Researcher: The target is a Streptomyces protein of the nuclear transport factor 2 family, and the binder is a nanobody.

Target sequence: MTQTTTAVIDRYITLFDRLAHDPAAPEEILALFAPDATVQLFEGQEALVGISALEELYGGFAQGMVDSKHVWTTTKLDDGRIELRWLHASRRVDDRLVALSGVEYVALDADGLITSLDNRMVTSDSRL

Starting nanobody: QVQLVESGGGSVQAGGSLRLSCAASGQPLLSLNVGWFRQAPGKEREGVAALLPLLSNKYYADSVKGRFTVSLDNAKNTVYLQMNSLKPEDTALYYCAAGSFGGRISIDSKKYKYWGQGTQVTVSA

Predicted complex (target, then binder):
Amino acid sequence: MTQTTTAVIDRYITLFDRLAHDPAAPEEILALFAPDATVQLFEGQEALVGISALEELYGGFAQGMVDSKHVWTTTKLDDGRIELRWLHASRRVDDRLVALSGVEYVALDADGLITSLDNRMVTSDSRL
Amino acid sequence: QVQLVESGGGSVQAGGSLRLSCAASGQPLLSLNVGWFRQAPGKEREGVAALLPLLSNKYYADSVKGRFTVSLDNAKNTVYLQMNSLKPEDTALYYCAAGSFGGRISIDSKKYKYWGQGTQVTVSA
Repeated sequence: MTQTTTAVIDRYITLFDRLAHDPAAPEEILALFAPDATVQLFEGQEALVGISALEELYGGFAQGMVDSKHVWTTTKLDDGRIELRWLHASRRVDDRLVALSGVEYVALDADGLITSLDNRMVTSDSRL
Repeated sequence: QVQLVESGGGSVQAGGSLRLSCAASGQPLLSLNVGWFRQAPGKEREGVAALLPLLSNKYYADSVKGRFTVSLDNAKNTVYLQMNSLKPEDTALYYCAAGSFGGRISIDSKKYKYWGQGTQVTVSA
């Protein structure tokens, strides 16, 4: 069955929230990425490149979160990328509450694998 | 540009406690990797602790494990180093340092672009 472009993003977000409590989630989320995929978490910072770097990233989230919830919307852009607008709340292993929001641009290859995630986080005010 | 200002240093007798603060400005802590370093007179600077605020990962040097704890306050954009059971060998100038988020925790000082001026900790026998 051919996966739609928004279905991959919905699966990505769902798997991200599962990182908090499902030990299978890190492997499943990595399977959504092309081998040389890039993830830029913050505008102006160097992107993480390739499965080894992404394994460390998502493994780190899995180790640090005990609860995770997203709300999001997607818009298909004229250039073929998906604009993902998101809100994320998490409870961390040290009982901190972390709330983030942002806009993320997602590119897919012809097989439906993620080739890039470019995040534009809104982190200027961390007061809740 | 990130500015870091340490505070909370001082003199204490062995067995005492101190809490160091590192107030960051210019970027949110969540976009940074943070490290604590120290340098005693005549010695090379050494990494003491590190924190990836976005991931909640923490690292402690073996010499301070169980005695020192890093924590953060996102609202104040501040990282803390709680130092308990202090020993004379903990006497040093303590620095807060920050670099861009890299996904990997590190105590390699070359990974840290921004540095505070340091705060002195003196532990008497």

Numbering runs sequentially along each chain, not by an antibody scheme. What is the site like?

Modeller: The target presents a hydrophobic patch of Leu41, Phe42, Leu57 and Phe61, with polar Gln45, Glu56, Arg92 and Arg96 around it. The nanobody covers the patch with Leu54 and Leu55 from CDR2 and Phe101 from CDR3. All structures and outcomes here are computed predictions, untested by experiment. Each step is compared with the parent, the best design so far.

Researcher: With threonine in place of Gly102, in CDR3, is the nanobody a stronger binder?

Modeller: No, it is predicted to be equivalent. Glycine only grazes the target's Leu48, and threonine only grazes its Glu56, so the added side chain finds little to hold. Glycine stays.

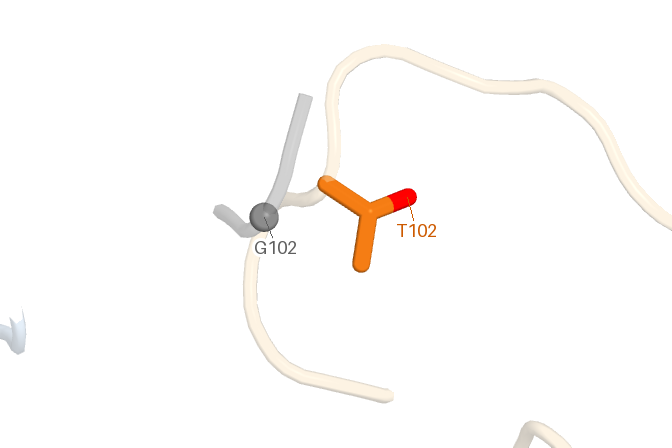
Threonine in place of Gly102, with no target residue near enough to draw; close-ups show old side chains gray, new ones orange and target residues blue. Only one of the repeated predictions is pictured each time, with dashes for its possible hydrogen bonds; the description keeps to bonds found in a majority of the models.

Researcher: Does alanine in place of neighbouring Gly103 enhance binding?

Modeller: Yes, in the prediction. Glycine hardly reaches the target's Glu56, whereas alanine rests against both Glu56 and Leu57. Its methyl group probably fills a small gap beside that helix. This becomes the parent.

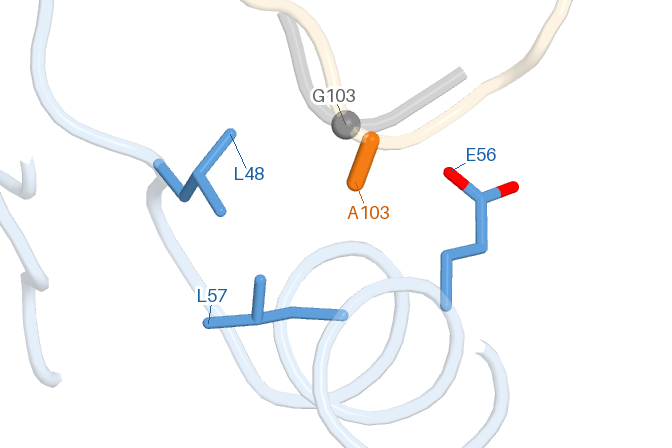
Alanine in place of Gly103, with the target's Leu48, Glu56 and Leu57.

Researcher: Does binding get worse or better with glutamate in place of Ser31, in CDR1?

Modeller: Neither is predicted, so serine stays. Both residues lie against the target's Phe42 and hydrogen-bond to its Gln45 through their backbone, a bond that needs no particular side chain.

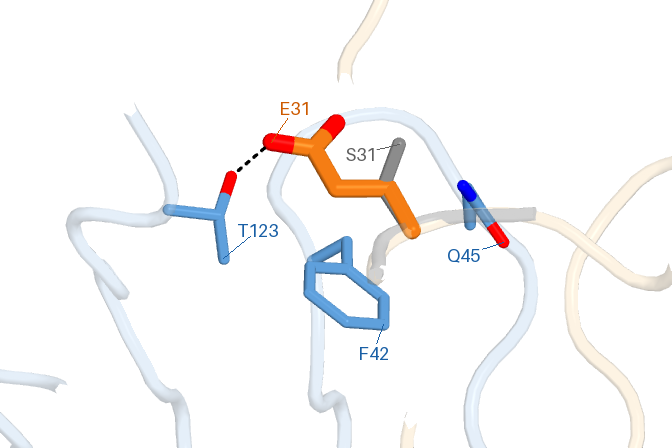
Glutamate in place of Ser31, with the target's Phe42, Gln45 and Thr123.

Researcher: Is the variant with isoleucine in place of Leu54, in CDR2, a stronger binder?

Modeller: No, it is computed to be equivalent. Isoleucine keeps leucine's contacts with the target's Phe42 and Phe61 and the backbone hydrogen bond to Arg92. Either greasy shape seems to suit these rings. The parent is unchanged.

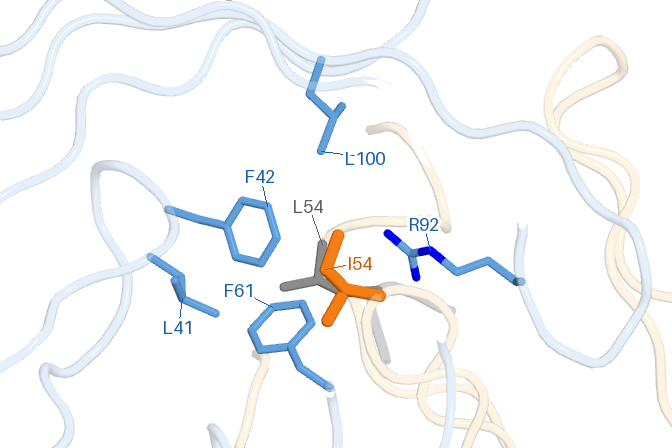
Isoleucine in place of Leu54, with the target's Phe42, Phe61 and Arg92.

Researcher: Does glutamine in place of Pro28, in CDR1, enhance binding?

Modeller: No, predicted binding is unaltered. Proline leans on the target's Thr123, and glutamine does too while adding a hydrogen bond. Such a bond may gain little where water can serve equally well. Proline stays.

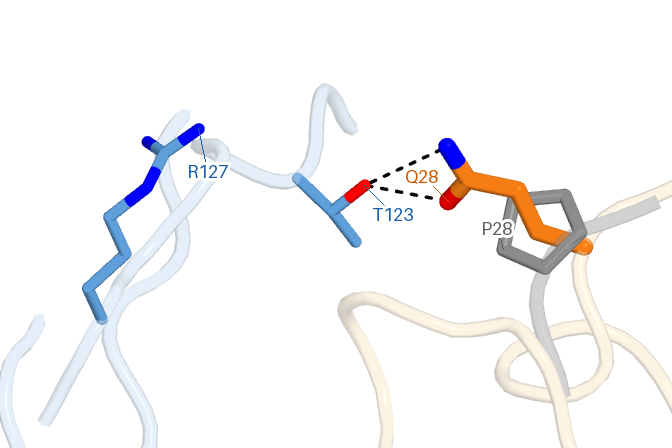
Glutamine in place of Pro28, with the target's Thr123 and Arg127.

Researcher: Is binding worse or better with phenylalanine in place of Leu55, in CDR2?

Modeller: Worse, by the prediction, so leucine stays. Leucine sits against the target's Gly60 and Phe61. The ring reaches Leu57 as well, but the nanobody's Ser56 loses its hydrogen bond to the target's Arg92. The extra bulk may disturb the loop's fit.

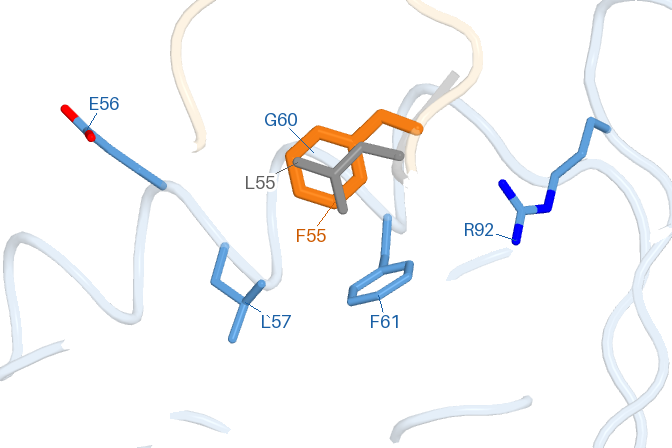
Phenylalanine in place of Leu55, with the target's Leu57, Gly60, Phe61 and Arg92.

Researcher: Do methionine in place of Leu30, in CDR1, and aspartate in place of Leu54 make a stronger binder?

Modeller: No, a far weaker one is predicted, and both are dropped. Leu30 only brushes the target's Phe42, Val98 and Leu100, while Leu54 nestles against its Phe42 and Phe61. The variant cannot be placed reliably, so its contacts are unknown. A charge beside those rings is plausibly costly, but neither substitution is seen alone.

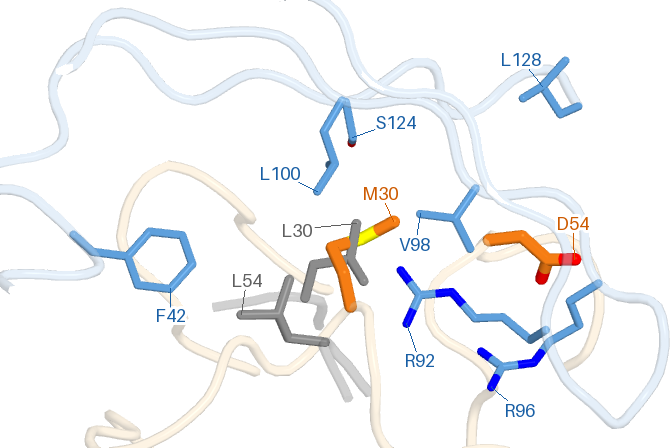
Methionine in place of Leu30 and aspartate in place of Leu54, with the target's Phe42, Arg92, Val98 and Leu100.

Researcher: Does isoleucine in place of Ser56, in CDR2, enhance binding?

Modeller: No, it reduces predicted binding. Serine hydrogen-bonds to the target's Arg92 and Arg96. Isoleucine cannot, and instead touches its Gly64, Val93 and Asp94. This particular exchange seems a poor one, perhaps because the side chain fits awkwardly there. It is not kept.

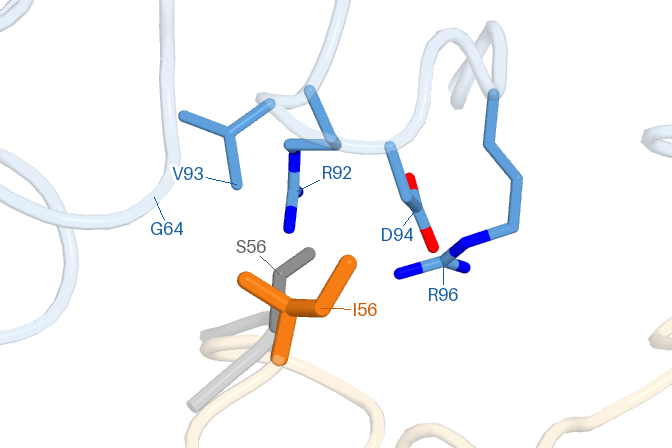
Isoleucine in place of Ser56, with the target's Gly64, Arg92, Val93, Asp94 and Arg96.

Researcher: Does binding get worse or better with methionine in place of Ser31?

Modeller: Most likely neither, in the model, and the parent stands. As with glutamate, the contact with the target's Phe42 and the backbone bond to Gln45 persist, suggesting that this position tolerates quite different side chains.

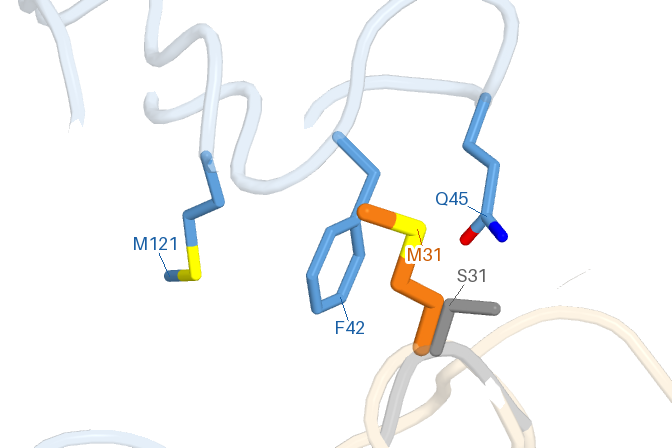
Methionine in place of Ser31, with the target's Phe42, Gln45 and Met121.

Researcher: Is the variant with tyrosine in place of Leu55 a stronger binder?

Modeller: No, it is predicted to be weaker. The nanobody shifts, and tyrosine leaves the target's Gly60 to lie against Phe61, Arg92, Val98 and Leu100, with a backbone bond to Arg96. The nanobody's Leu54 loses the target's Phe61, and both it and Ser56 lose their bonds to Arg92. Again a ring seems too bulky, and leucine stays.

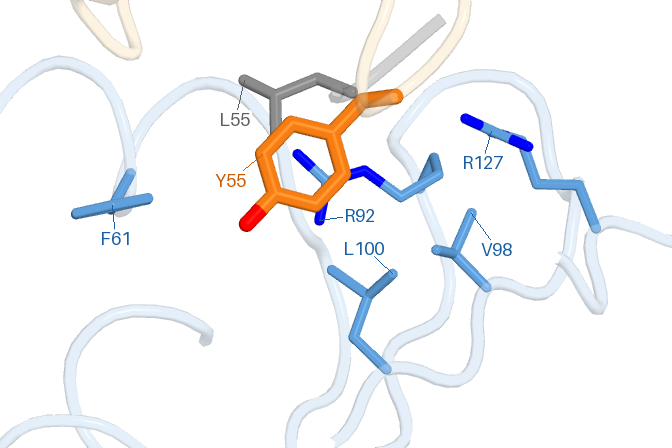
Tyrosine in place of Leu55, with the old binder laid onto the new pose and the target's Phe61, Arg92, Val98 and Leu100.

Researcher: Does asparagine in place of Ser56 enhance binding?

Modeller: No, computed binding is reduced. Asparagine keeps serine's hydrogen bond to the target's Arg96 but loses the one to Arg92, apparently with nothing in return. The substitution is set aside.

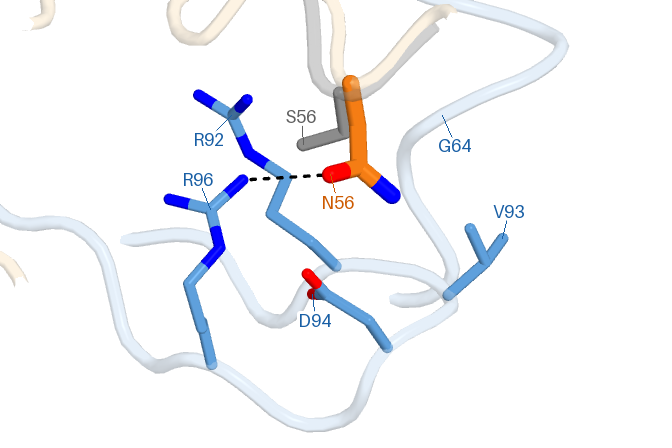
Asparagine in place of Ser56, with the target's Arg92 and Arg96.

Researcher: Is binding worse or better with arginine in place of Leu55 and valine in place of Arg104, in CDR3?

Modeller: Far worse, as modelled, and neither is kept. Arginine retains leucine's contacts and adds the target's Leu57 and a hydrogen bond to the Glu56 backbone, but brings charge to a greasy patch. Valine still touches the target's Glu56 without Arg104's salt bridge, and the nanobody's Ala103 slips off that helix. Either substitution could be responsible, or both.

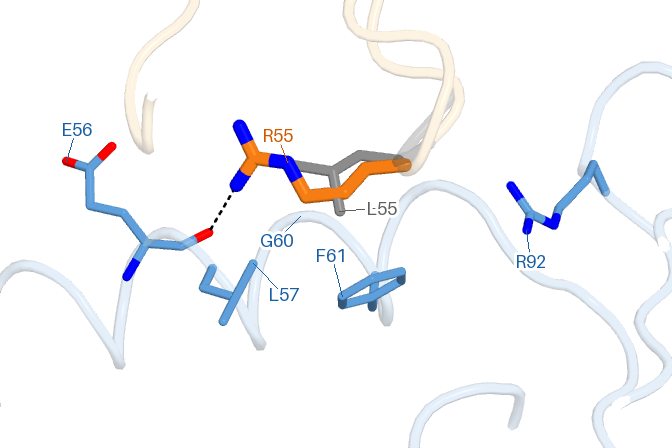
Arginine in place of Leu55, with the target's Glu56, Leu57, Gly60 and Phe61.

Researcher: Does tyrosine in place of Phe101, in CDR3, make a stronger binder?

Modeller: No, a weaker one is expected. Phenylalanine fits against the target's Leu41, Phe42 and Leu57, with a backbone bond to Gln45. Tyrosine keeps all but Leu57. Its hydroxyl is probably unwelcome in these nonpolar surroundings, and phenylalanine stays.

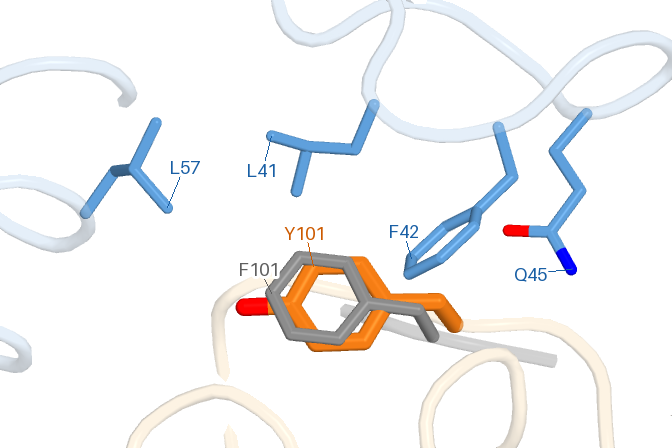
Tyrosine in place of Phe101, with the target's Leu41, Phe42, Gln45 and Leu57.

Researcher: Does leucine in place of Phe101 enhance binding?

Modeller: No, it sharply reduces predicted binding and is dropped. Like tyrosine, it loses the target's Leu57 and keeps the rest, so the contacts don't explain the larger fall. Perhaps the space needs a broad, flat ring.

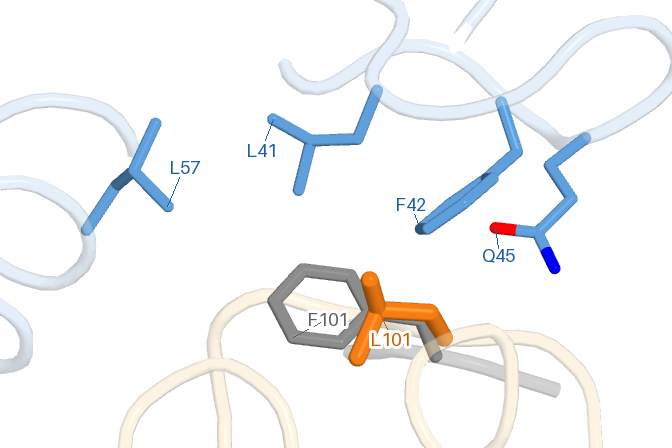
Leucine in place of Phe101, with the target's Leu41, Phe42, Gln45 and Leu57.

Researcher: Does binding get worse or better with asparagine in place of Ser100 and threonine in place of Ala103, both in CDR3?

Modeller: Better, the prediction says, and both enter the parent. Asparagine settles against the target's Gln45, which serine scarcely reaches. Threonine keeps alanine's contacts, adds the target's Leu48 and hydrogen-bonds to its Glu56. A methyl and a hydroxyl plausibly suit that mixed surface, but the credit cannot be divided between the substitutions.

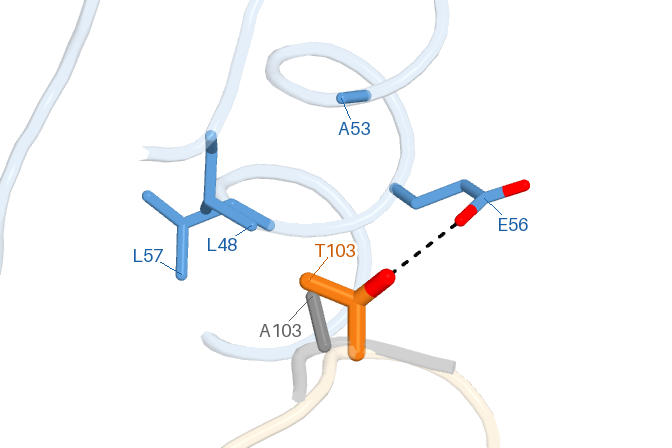
Threonine in place of Ala103, with the target's Leu48, Ala53, Glu56 and Leu57.

Researcher: Is the variant with proline in place of Ser56 a stronger binder?

Modeller: Yes, it is predicted to be stronger and becomes the parent. Serine's bonds to the target's Arg92 and Arg96 go, as does the salt bridge from the nanobody's Lys58 to the target's Asp94. Proline instead lies along the target's helix at Gly60, Gln63 and Gly64, and the nanobody's framework Asn74 bonds to Arg96. Serine's bonds are therefore replaceable. Unlike isoleucine or asparagine, proline may both fit the helix closely and stiffen the loop.

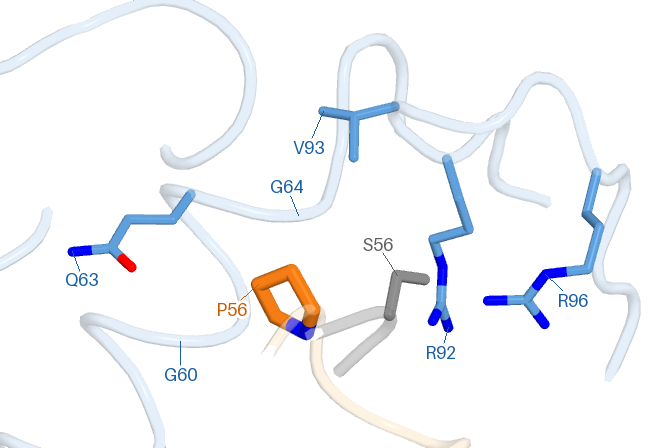
Proline in place of Ser56, with the target's Gly60, Gln63, Gly64, Arg92 and Arg96.

Researcher: Does tryptophan in place of Pro53, in CDR2, enhance binding?

Modeller: No, predicted binding drops steeply, so proline stays. Its backbone hydrogen-bonds to the target's Arg96. Tryptophan meets the target's Val98 instead, the nanobody shifts, and its Leu72 and Asn74 also lose Arg96. There is probably no room for so large a ring.

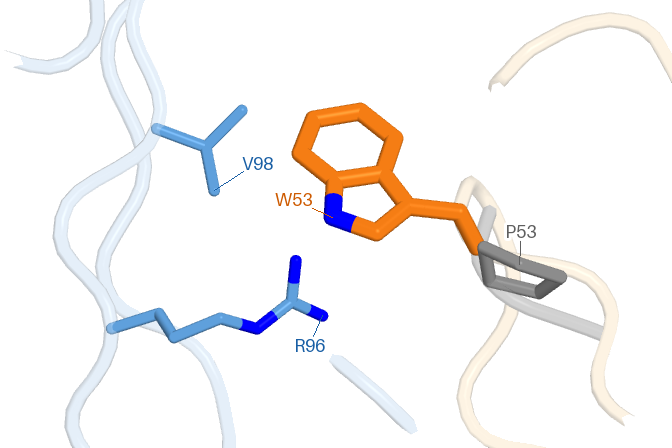
Tryptophan in place of Pro53, with the target's Arg96 and Val98.

Researcher: Is binding worse or better with histidine in place of Phe101?

Modeller: Far worse, by the prediction, and it is not kept. Histidine gives up all of phenylalanine's contacts and only skims the target's Glu46, while the nanobody's Thr103 loses its hold on the target's Glu56. A smaller, polar ring seems unable to anchor CDR3 in the hydrophobic patch.

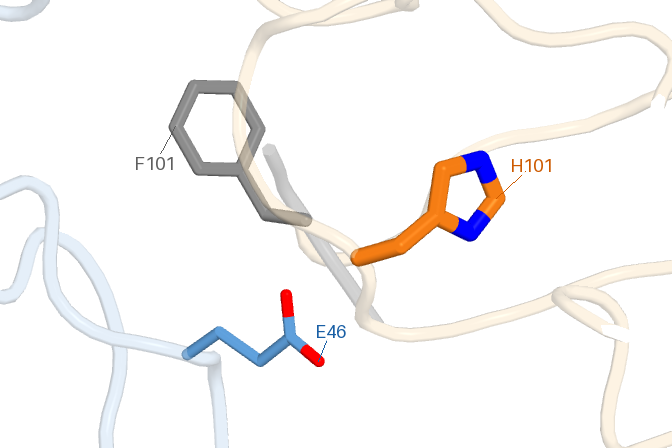
Histidine in place of Phe101, with the old binder laid onto the new pose and the target's Glu46.

Researcher: Which design is best overall?

Modeller: The one with proline in place of Ser56, asparagine in place of Ser100 and threonine in place of Gly103. It is predicted to bind far better than the start, with a confidently modelled interface.

Its sequence: QVQLVESGGGSVQAGGSLRLSCAASGQPLLSLNVGWFRQAPGKEREGVAALLPLLPNKYYADSVKGRFTVSLDNAKNTVYLQMNSLKPEDTALYYCAAGNFGTRISIDSKKYKYWGQGTQVTVSA

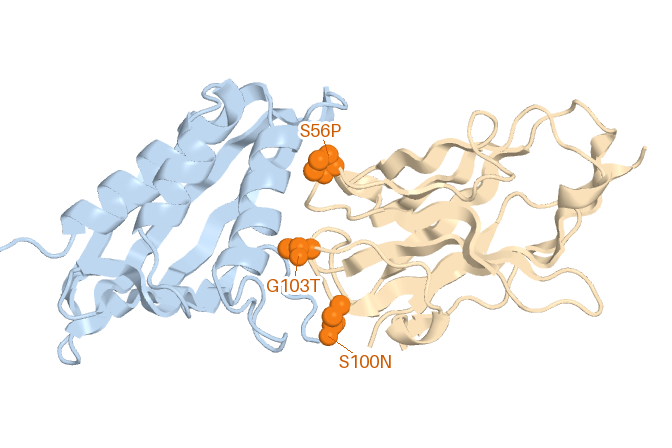
The final complex, with the target pale blue, the binder pale orange and side chains that differ from the start as orange spheres.

Researcher: What does this target want from a binder?

Modeller: The predictions favor a closely fitted hydrophobic core: phenylalanine at nanobody position 101 against the target's Leu41, Phe42 and Leu57, leucine or isoleucine at 54 against its Phe42 and Phe61, and leucine at 55 against its Gly60 and Phe61.

Around that core, they favor prolines at nanobody positions 53 and 56, and alanine at 103 or, better, threonine there together with asparagine at 100. The best design also keeps Arg104's salt bridge to the target's Glu56, although its separate worth is unknown. Nanobody positions 28, 31 and 102 appear tolerant but offer no gain with the residues tried.

The predictions disfavor large rings at nanobody positions 53 and 55, isoleucine or asparagine at 56, and tyrosine, leucine or histidine at 101. Charge at 54 or 55 is suspect, though seen only in paired substitutions. Extra contacts appear to help only when the core keeps its fit.